# Nanobody design against ribosomal protein uL11

The target is the bacterial large ribosomal subunit protein uL11.

Target sequence: MAKKIKTIIKITIPAGAATPAPPVGTALGPHGLPIMEFVSAFNARTADQRGSLIPAVITVYEDRTFSFITKKPPVAEMIKKAIGREKGSQKPGFEQEKYGSTS

Starting nanobody, numbered sequentially along the chain: EVQLVESGGGLVQPGGSLRLSCAASGRIFSTDAMAWYRQAPGKGRELVAGITGSGRTDYADSVKGRFTISRDNAKNTLYLQMNSLRPEDTAVYYCAASERYLSGLSLDYEELFDYWGQGTLVTVSS

All structures and effects on binding described here are computed predictions, not laboratory measurements.

## CDR1 and CDR3 at the target's helix and strand

Trial 1. Following D32E+Y101W+S103P, predicted binding is greatly reduced. In the parent sequence, binder Asp32 forms a salt bridge with target Arg45. Binder Tyr101 and Ser103 both hydrogen-bond to Glu37 on the target's helix, while their backbones pair with Phe68 and Phe66 on its strand. The variant has no reliable placement. Proline lacks a backbone NH and could disrupt this pairing, although the other changes may contribute.

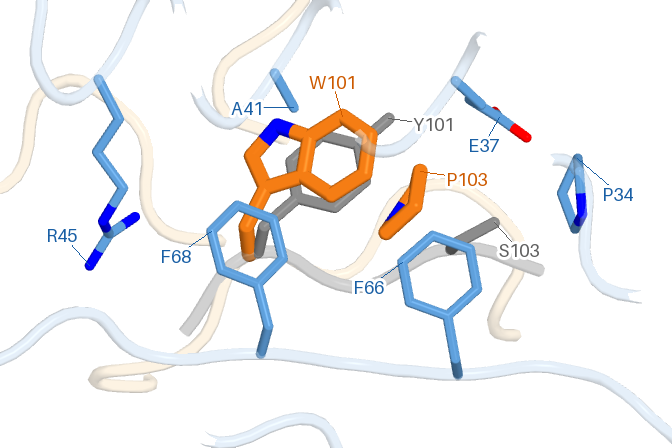
Y101W+S103P near target Glu37, Phe66 and Phe68, with old side chains gray, new ones orange and target residues blue. In every panel, a dashed line is a polar contact in that particular model; the text follows the consensus of the predictions, so the two can differ.

Trial 2. Judged against the parent sequence, the F29I+R100N+S103N variant's predicted hold is far looser. Binder Phe29 originally rests against target Arg45, and binder Arg100 hydrogen-bonds to target Thr59 and Ser67 while lying against Ile69. Asparagine may be too short to reproduce arginine's reach, but the strand-pairing Ser103 changes too, and the new complex is too uncertain to separate these effects.

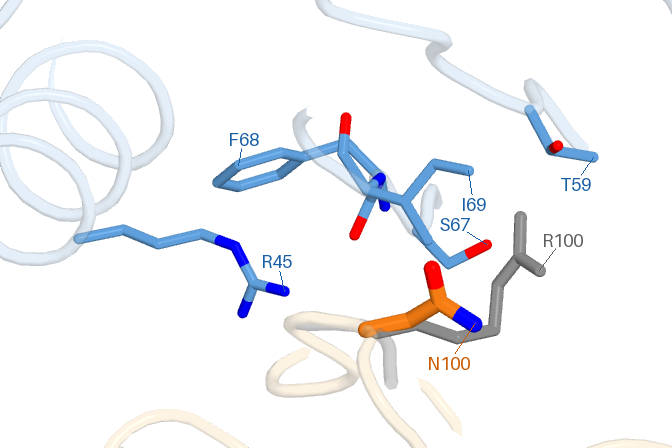
R100N laid onto the parent's pose, near target Thr59, Ser67 and Ile69.

Trial 3. In the prediction, F29W+Y101P appears to compromise binding severely. The ring of binder Tyr101 normally nestles among target Glu37, Ala41, Phe66 and Phe68, bridging helix and strand. Proline offers neither that aromatic surface nor a backbone donor, which plausibly explains why no convincing complex emerges. The effect of the larger ring at binder position 29 cannot be read here.

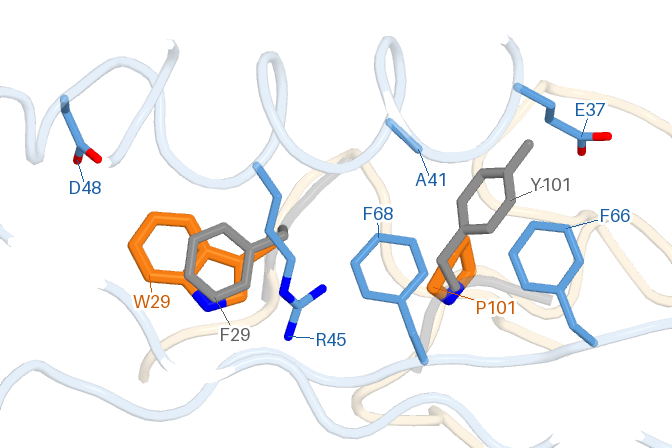
F29W+Y101P laid onto the parent's pose, near target Glu37, Arg45, Phe66 and Phe68.

Trial 4. Following Y101S+S103M+L105Y, modelled binding drops sharply. In the parent sequence, binder Leu105 touches target Lys3, Tyr61 and Thr65, extending the patch made by binder Tyr101 and Ser103. The variant cannot be placed with confidence. Shrinking position 101 while enlarging 103 and 105 could leave a hollow at one end of the patch and crowd the other.

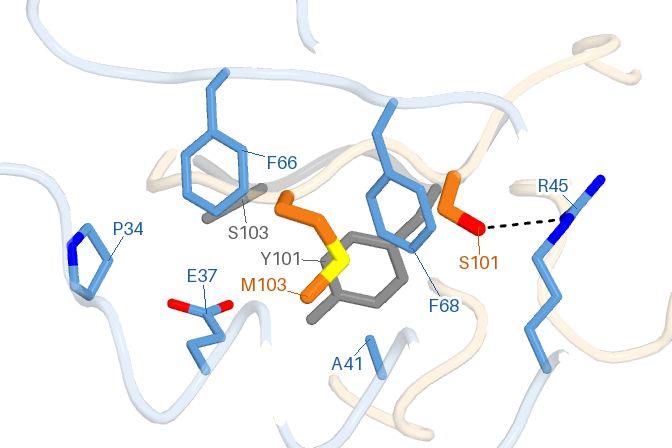
Y101S+S103M near target Glu37, Ala41, Phe66 and Phe68.

Trial 5. Compared with the parent sequence, Y101M+L105F is expected to hold the target much more loosely. Methionine is hydrophobic, but has neither tyrosine's flat ring to lay against the target's phenylalanines nor its hydroxyl for target Glu37. Phenylalanine also adds bulk where binder Leu105 meets target Tyr61. With no dependable bound structure, either change could be responsible.

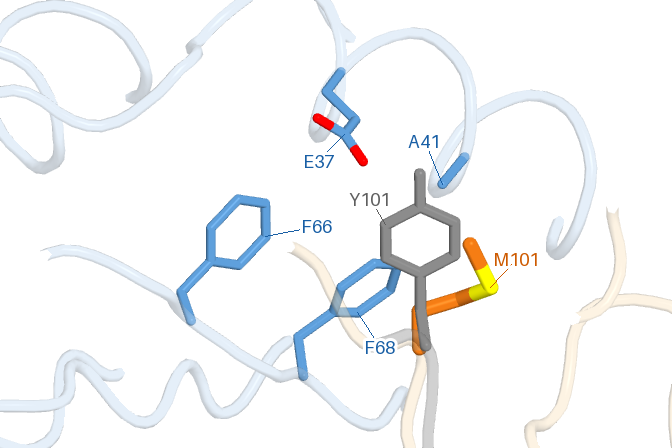
Y101M among target Glu37, Ala41, Phe66 and Phe68.

Trial 6. As modelled, F29W+E99W appears to be roughly neutral. Binder Trp29 keeps the contact with target Arg45 and adds a hydrogen bond to its backbone. Binder position 99 bonds to Arg45 through its own backbone, so that link survives the new side chain. Elsewhere, binder Arg100 loses its hydrogen bond to target Ser67, perhaps offsetting the gain. The starting design remains the parent sequence.

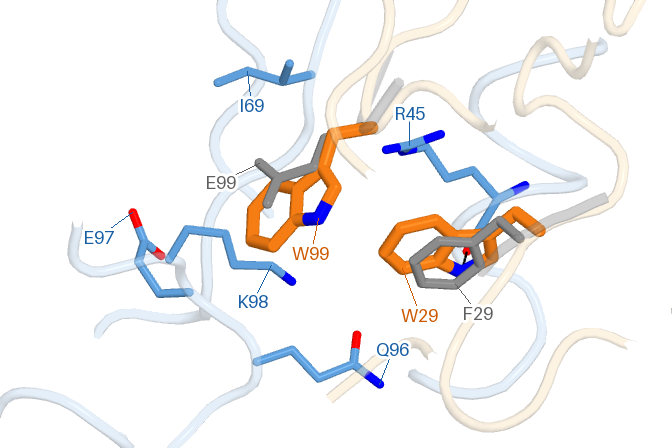
F29W+E99W near target Arg45, Ile69 and Gln96 to Lys98.

Trial 7. Following S30R+E99L+L107T, predicted binding is enhanced. Binder Arg30 grazes target Ala44, where serine made no lasting contact. Leu99 retains the backbone hydrogen bond to target Arg45, and position 107 has no steady partner before or after.

The binder also shifts on the target. Its Ser103 trades the hydrogen bond to target Glu37 for one to the Phe66 backbone, its Asp108 meets target Lys3, and its Tyr109 hydrogen-bonds to target Thr65. Binder Leu105 leaves target Lys3 and Tyr61. The gain may come from this reseating, and no single change can be credited. All three are carried forward in the new parent sequence.

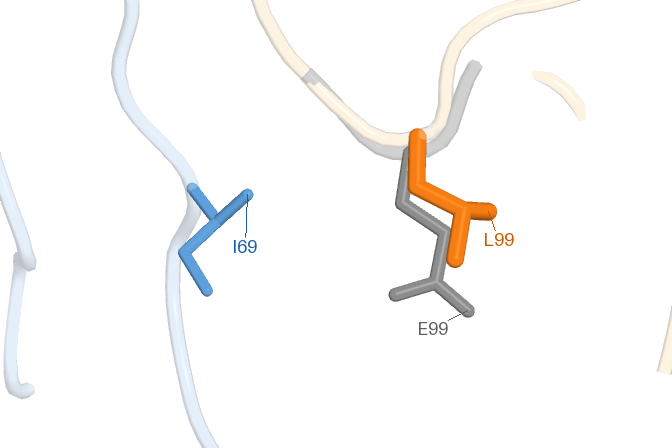
E99L beside target Ile69.

Trial 8. Judged against the new parent sequence, the F29Q+Y101M variant's computed hold is far looser. The binder gives up two aromatic rings, one against target Arg45 and one between the target's helix and strand, and no trustworthy arrangement results. Methionine at 101 now accompanies a large loss with two different partner changes, suggesting that a flexible chain is a poor substitute for the ring.

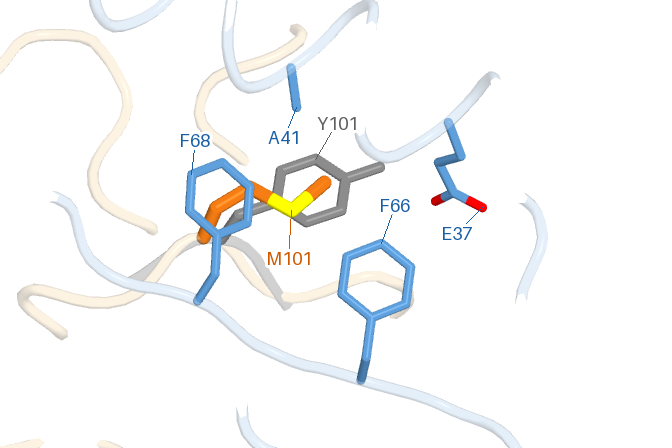
Y101M beside target Glu37, Ala41, Phe66 and Phe68.

Trial 9. In the prediction, T31N+Y101F appears to compromise binding. Binder Phe101 keeps tyrosine's packing and its backbone pairing with target Phe68, but has no hydroxyl for target Glu37. Binder Asn31 still hydrogen-bonds to target Arg45, now leans on it instead of Ala44, and bonds to the Ala41 backbone. The loss is smaller than in the other trials that replace Tyr101. This fits a role for both ring and hydroxyl, though T31N may share the cost.

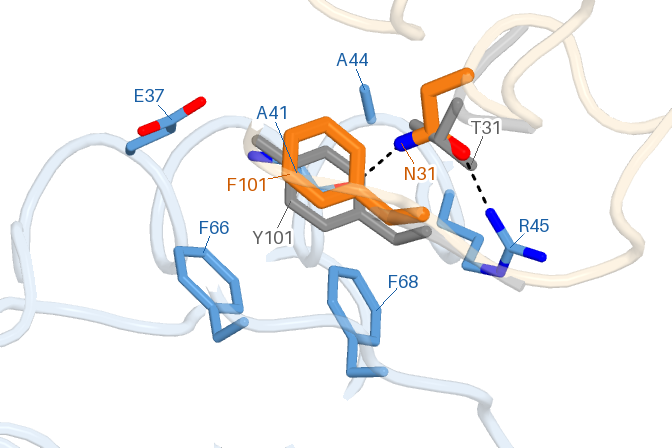
T31N+Y101F, with the old binder laid onto the new pose, near target Glu37, Ala41, Ala44 and Arg45.

## Later CDR3 residues at the target's N-terminus

Trial 10. Following L105P+D108A, modelled binding improves. Binder Leu105 has no stable contact in the parent sequence, and proline makes none either. Ala108 gives up aspartate's contact with target Lys3. Nearby, binder Tyr109 settles against target Ala2 and binder Leu112 against Lys3, while Tyr109 loses its hydrogen bond to target Thr65 and binder Arg100 leaves target Ile69. The benefit seems indirect, perhaps a loop shape better suited to the target's N-terminus. Both changes join the parent sequence.

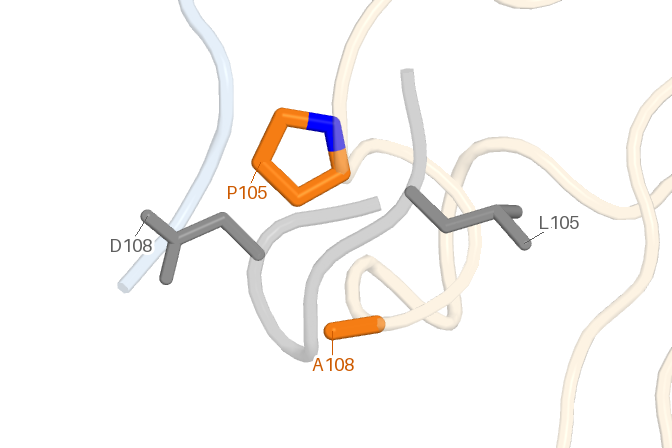
L105P+D108A, with the old binder laid onto the new pose and no target residue close enough to draw.

Trial 11. Relative to this parent sequence, L102S+Y109A+L112F has a much looser predicted hold. Before the changes, binder Leu102 brushes target Phe66 and Ser67, Tyr109 covers target Ala2 and Lys3, and Leu112 fits against target Lys3 and Tyr61. Afterwards, the binder's position is unresolved. Trimming two side chains and enlarging a third may undo the fit of the loop.

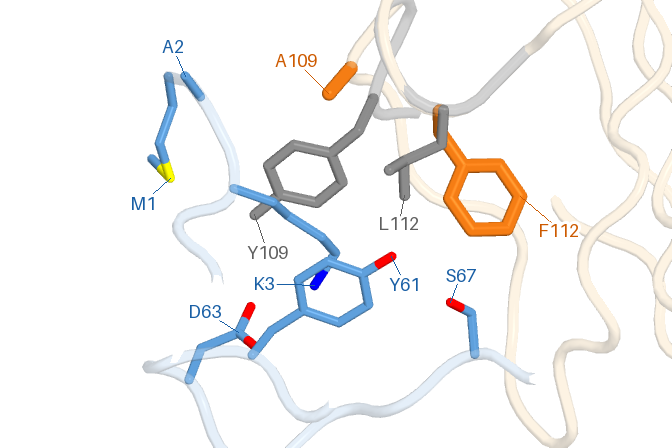
Y109A+L112F laid onto the parent's pose, near target Ala2, Lys3 and Tyr61.

Trial 12. As computed, I28T+L112F appears to weaken binding greatly. Binder position 28 has no steady contact in either form, and Phe112 touches target Lys3 and Tyr61 just as leucine does. In CDR1, however, Phe29 loses its contact with target Arg45, and binder Arg27 comes close to that same positive charge. Repulsion could outweigh the new contacts, which are a backbone hydrogen bond from binder Thr31 to Arg45 and the return of binder Arg100 to target Ile69.

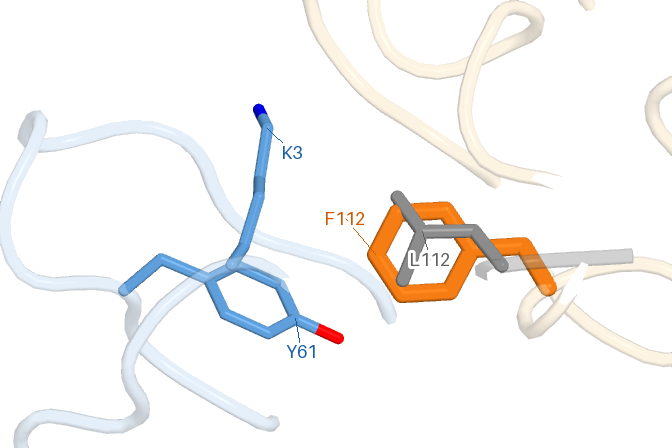
L112F beside target Lys3 and Tyr61.

Trial 13. Following D58N+L112F, expected binding is greatly reduced. Binder position 58, in CDR2, makes no persistent contact as either residue. Phe112 stays against target Tyr61 but loses Lys3, a small difference that does not fully explain so large a drop. L112F is common to this trial and the previous two, so the rigid ring may fit less well than leucine, though it is not tested alone.

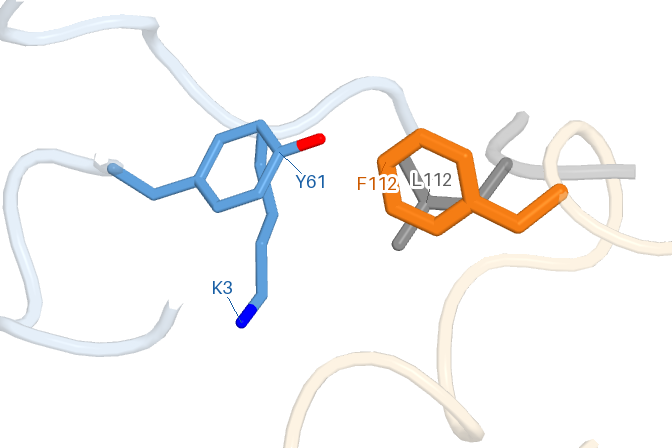
L112F with target Lys3 and Tyr61.

Trial 14. Judged against the parent sequence, the Y109A+L112F variant's modelled hold is far looser. Binder Ala109 loses tyrosine's contacts with target Ala2 and Lys3, and Phe112 retains only target Tyr61. Binder Glu111 loses its hydrogen bond to the Lys3 backbone, and in CDR1, Thr31 no longer rests against target Ala44 and Arg45. Weakening the N-terminal patch seems to disturb the fit at the helix too.

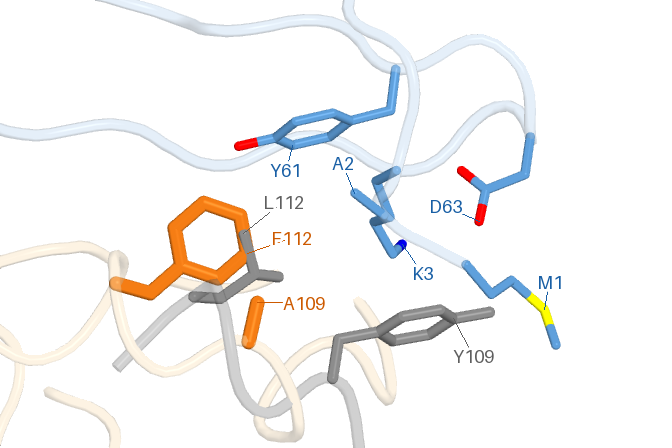
Y109A+L112F near target Ala2, Lys3 and Tyr61.

Trial 15. In the prediction, S106P+E111D appears to compromise binding severely. Binder Ser106 lightly contacts target Lys3 and Thr65, whereas proline has no steady partner. Binder Glu111 lies against target Ala2 and hydrogen-bonds to the Lys3 backbone, but aspartate, one carbon shorter, only skims Met1 and Ala2. The binder shifts: its Tyr109 moves from target Ala2 to Tyr61 and Thr65, its Leu112 leaves Lys3, and its Arg100 regains Ile69. Lost reach at 111, a constrained backbone at 106, or both could be the cause.

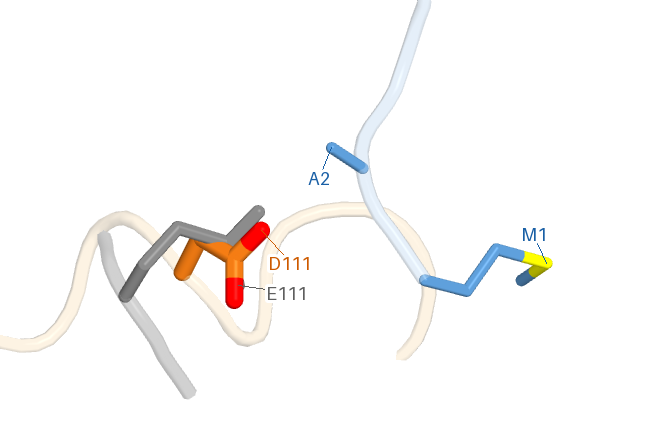
E111D, with the old binder laid onto the new pose, near target Met1 and Ala2.

## The helix around Ala44 and the end of CDR3

Trial 16. Following T31V+Y109A+L112F, computed binding falls steeply. Binder Thr31 sits against target Ala44 and Arg45 and hydrogen-bonds to the latter. Valine has a similar shape but no hydroxyl. The variant yields no credible complex, but because Y109A+L112F already fares poorly in trial 14, the cost of T31V remains uncertain.

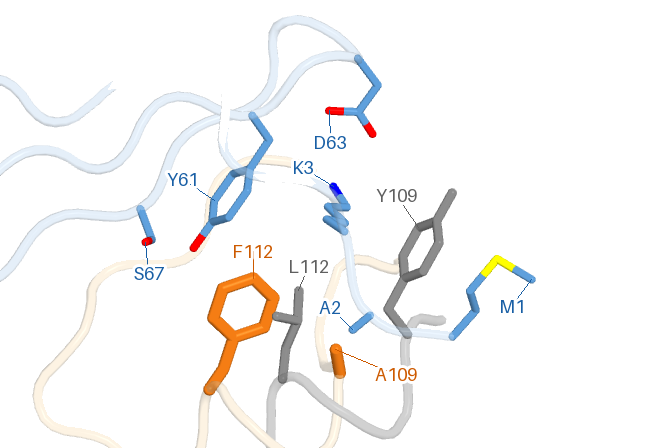
Y109A+L112F near target Ala2, Lys3, Tyr61 and Asp63.

Trial 17. Compared with the parent sequence, S54Y+F113Y has a far looser predicted hold. Neither original binder residue steadily touches the target, nor does Tyr113. In CDR2, Tyr54 now lies along target Ser40, Ala41 and Ala44 and hydrogen-bonds to the Ser40 backbone. Binder Arg56 gains a salt bridge with target Glu37 and binder Pro105 meets target Thr65, while binder Glu111 loses its contact with target Ala2. These contacts, mostly gains, do not explain the result. The parent sequence stands.

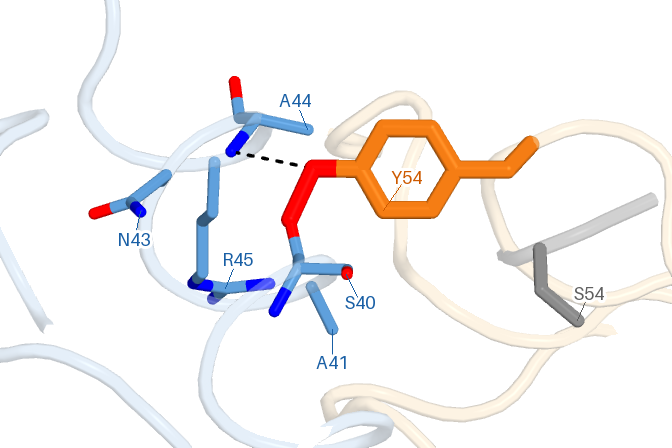
S54Y near target Ser40, Ala41 and Ala44.

## The whole interface

The best design comes from trial 10 and carries S30R+E99L+L105P+L107T+D108A. It is predicted to bind far better than the starting nanobody, with moderate confidence in the modelled interface.

Final sequence: EVQLVESGGGLVQPGGSLRLSCAASGRIFRTDAMAWYRQAPGKGRELVAGITGSGRTDYADSVKGRFTISRDNAKNTLYLQMNSLRPEDTAVYYCAASLRYLSGPSTAYEELFDYWGQGTLVTVSS

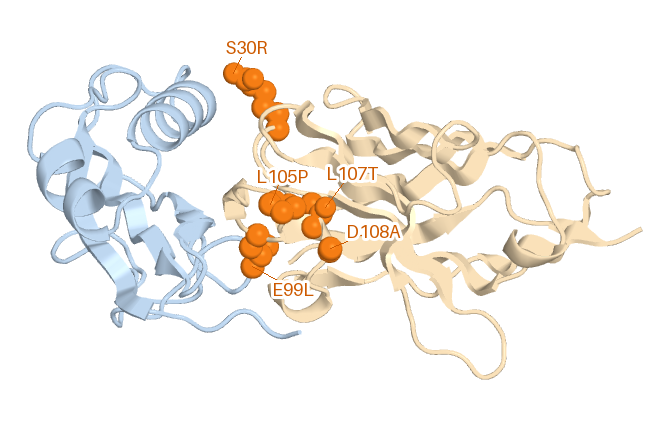
The final complex, with the target pale blue, the binder pale orange and side chains that differ from the start as orange spheres.

The predictions favor a binder that spans the target's helix, strand and N-terminus. At the center they favor tyrosine at binder position 101, with its ring against target Ala41, Phe66 and Phe68 and its hydroxyl at Glu37. Its backbone pairs with the strand, as does that of the small Ser103, while binder Arg100 lies against target Ser67.

Around target Arg45, the favored CDR1 supplies an aromatic residue at 29, a small hydrogen-bonding threonine at 31 and a negative charge at 32. Binder Arg30 adds a hydrogen bond to the target's Ala44 backbone in the final model. At target Ala2, Lys3 and Tyr61, the favored binder residues are an aromatic Tyr109, a Glu111 long enough to reach the backbone, and an aliphatic Leu112.

Because the changes come in groups, these preferences are inferences. The predictions argue against replacing Tyr101 or Ser103, putting phenylalanine at 112, or shortening 109 or 111, and added contacts alone do not ensure a gain. They favor keeping the main contact side chains and varying peripheral loop positions, which can alter how the binder sits on the target.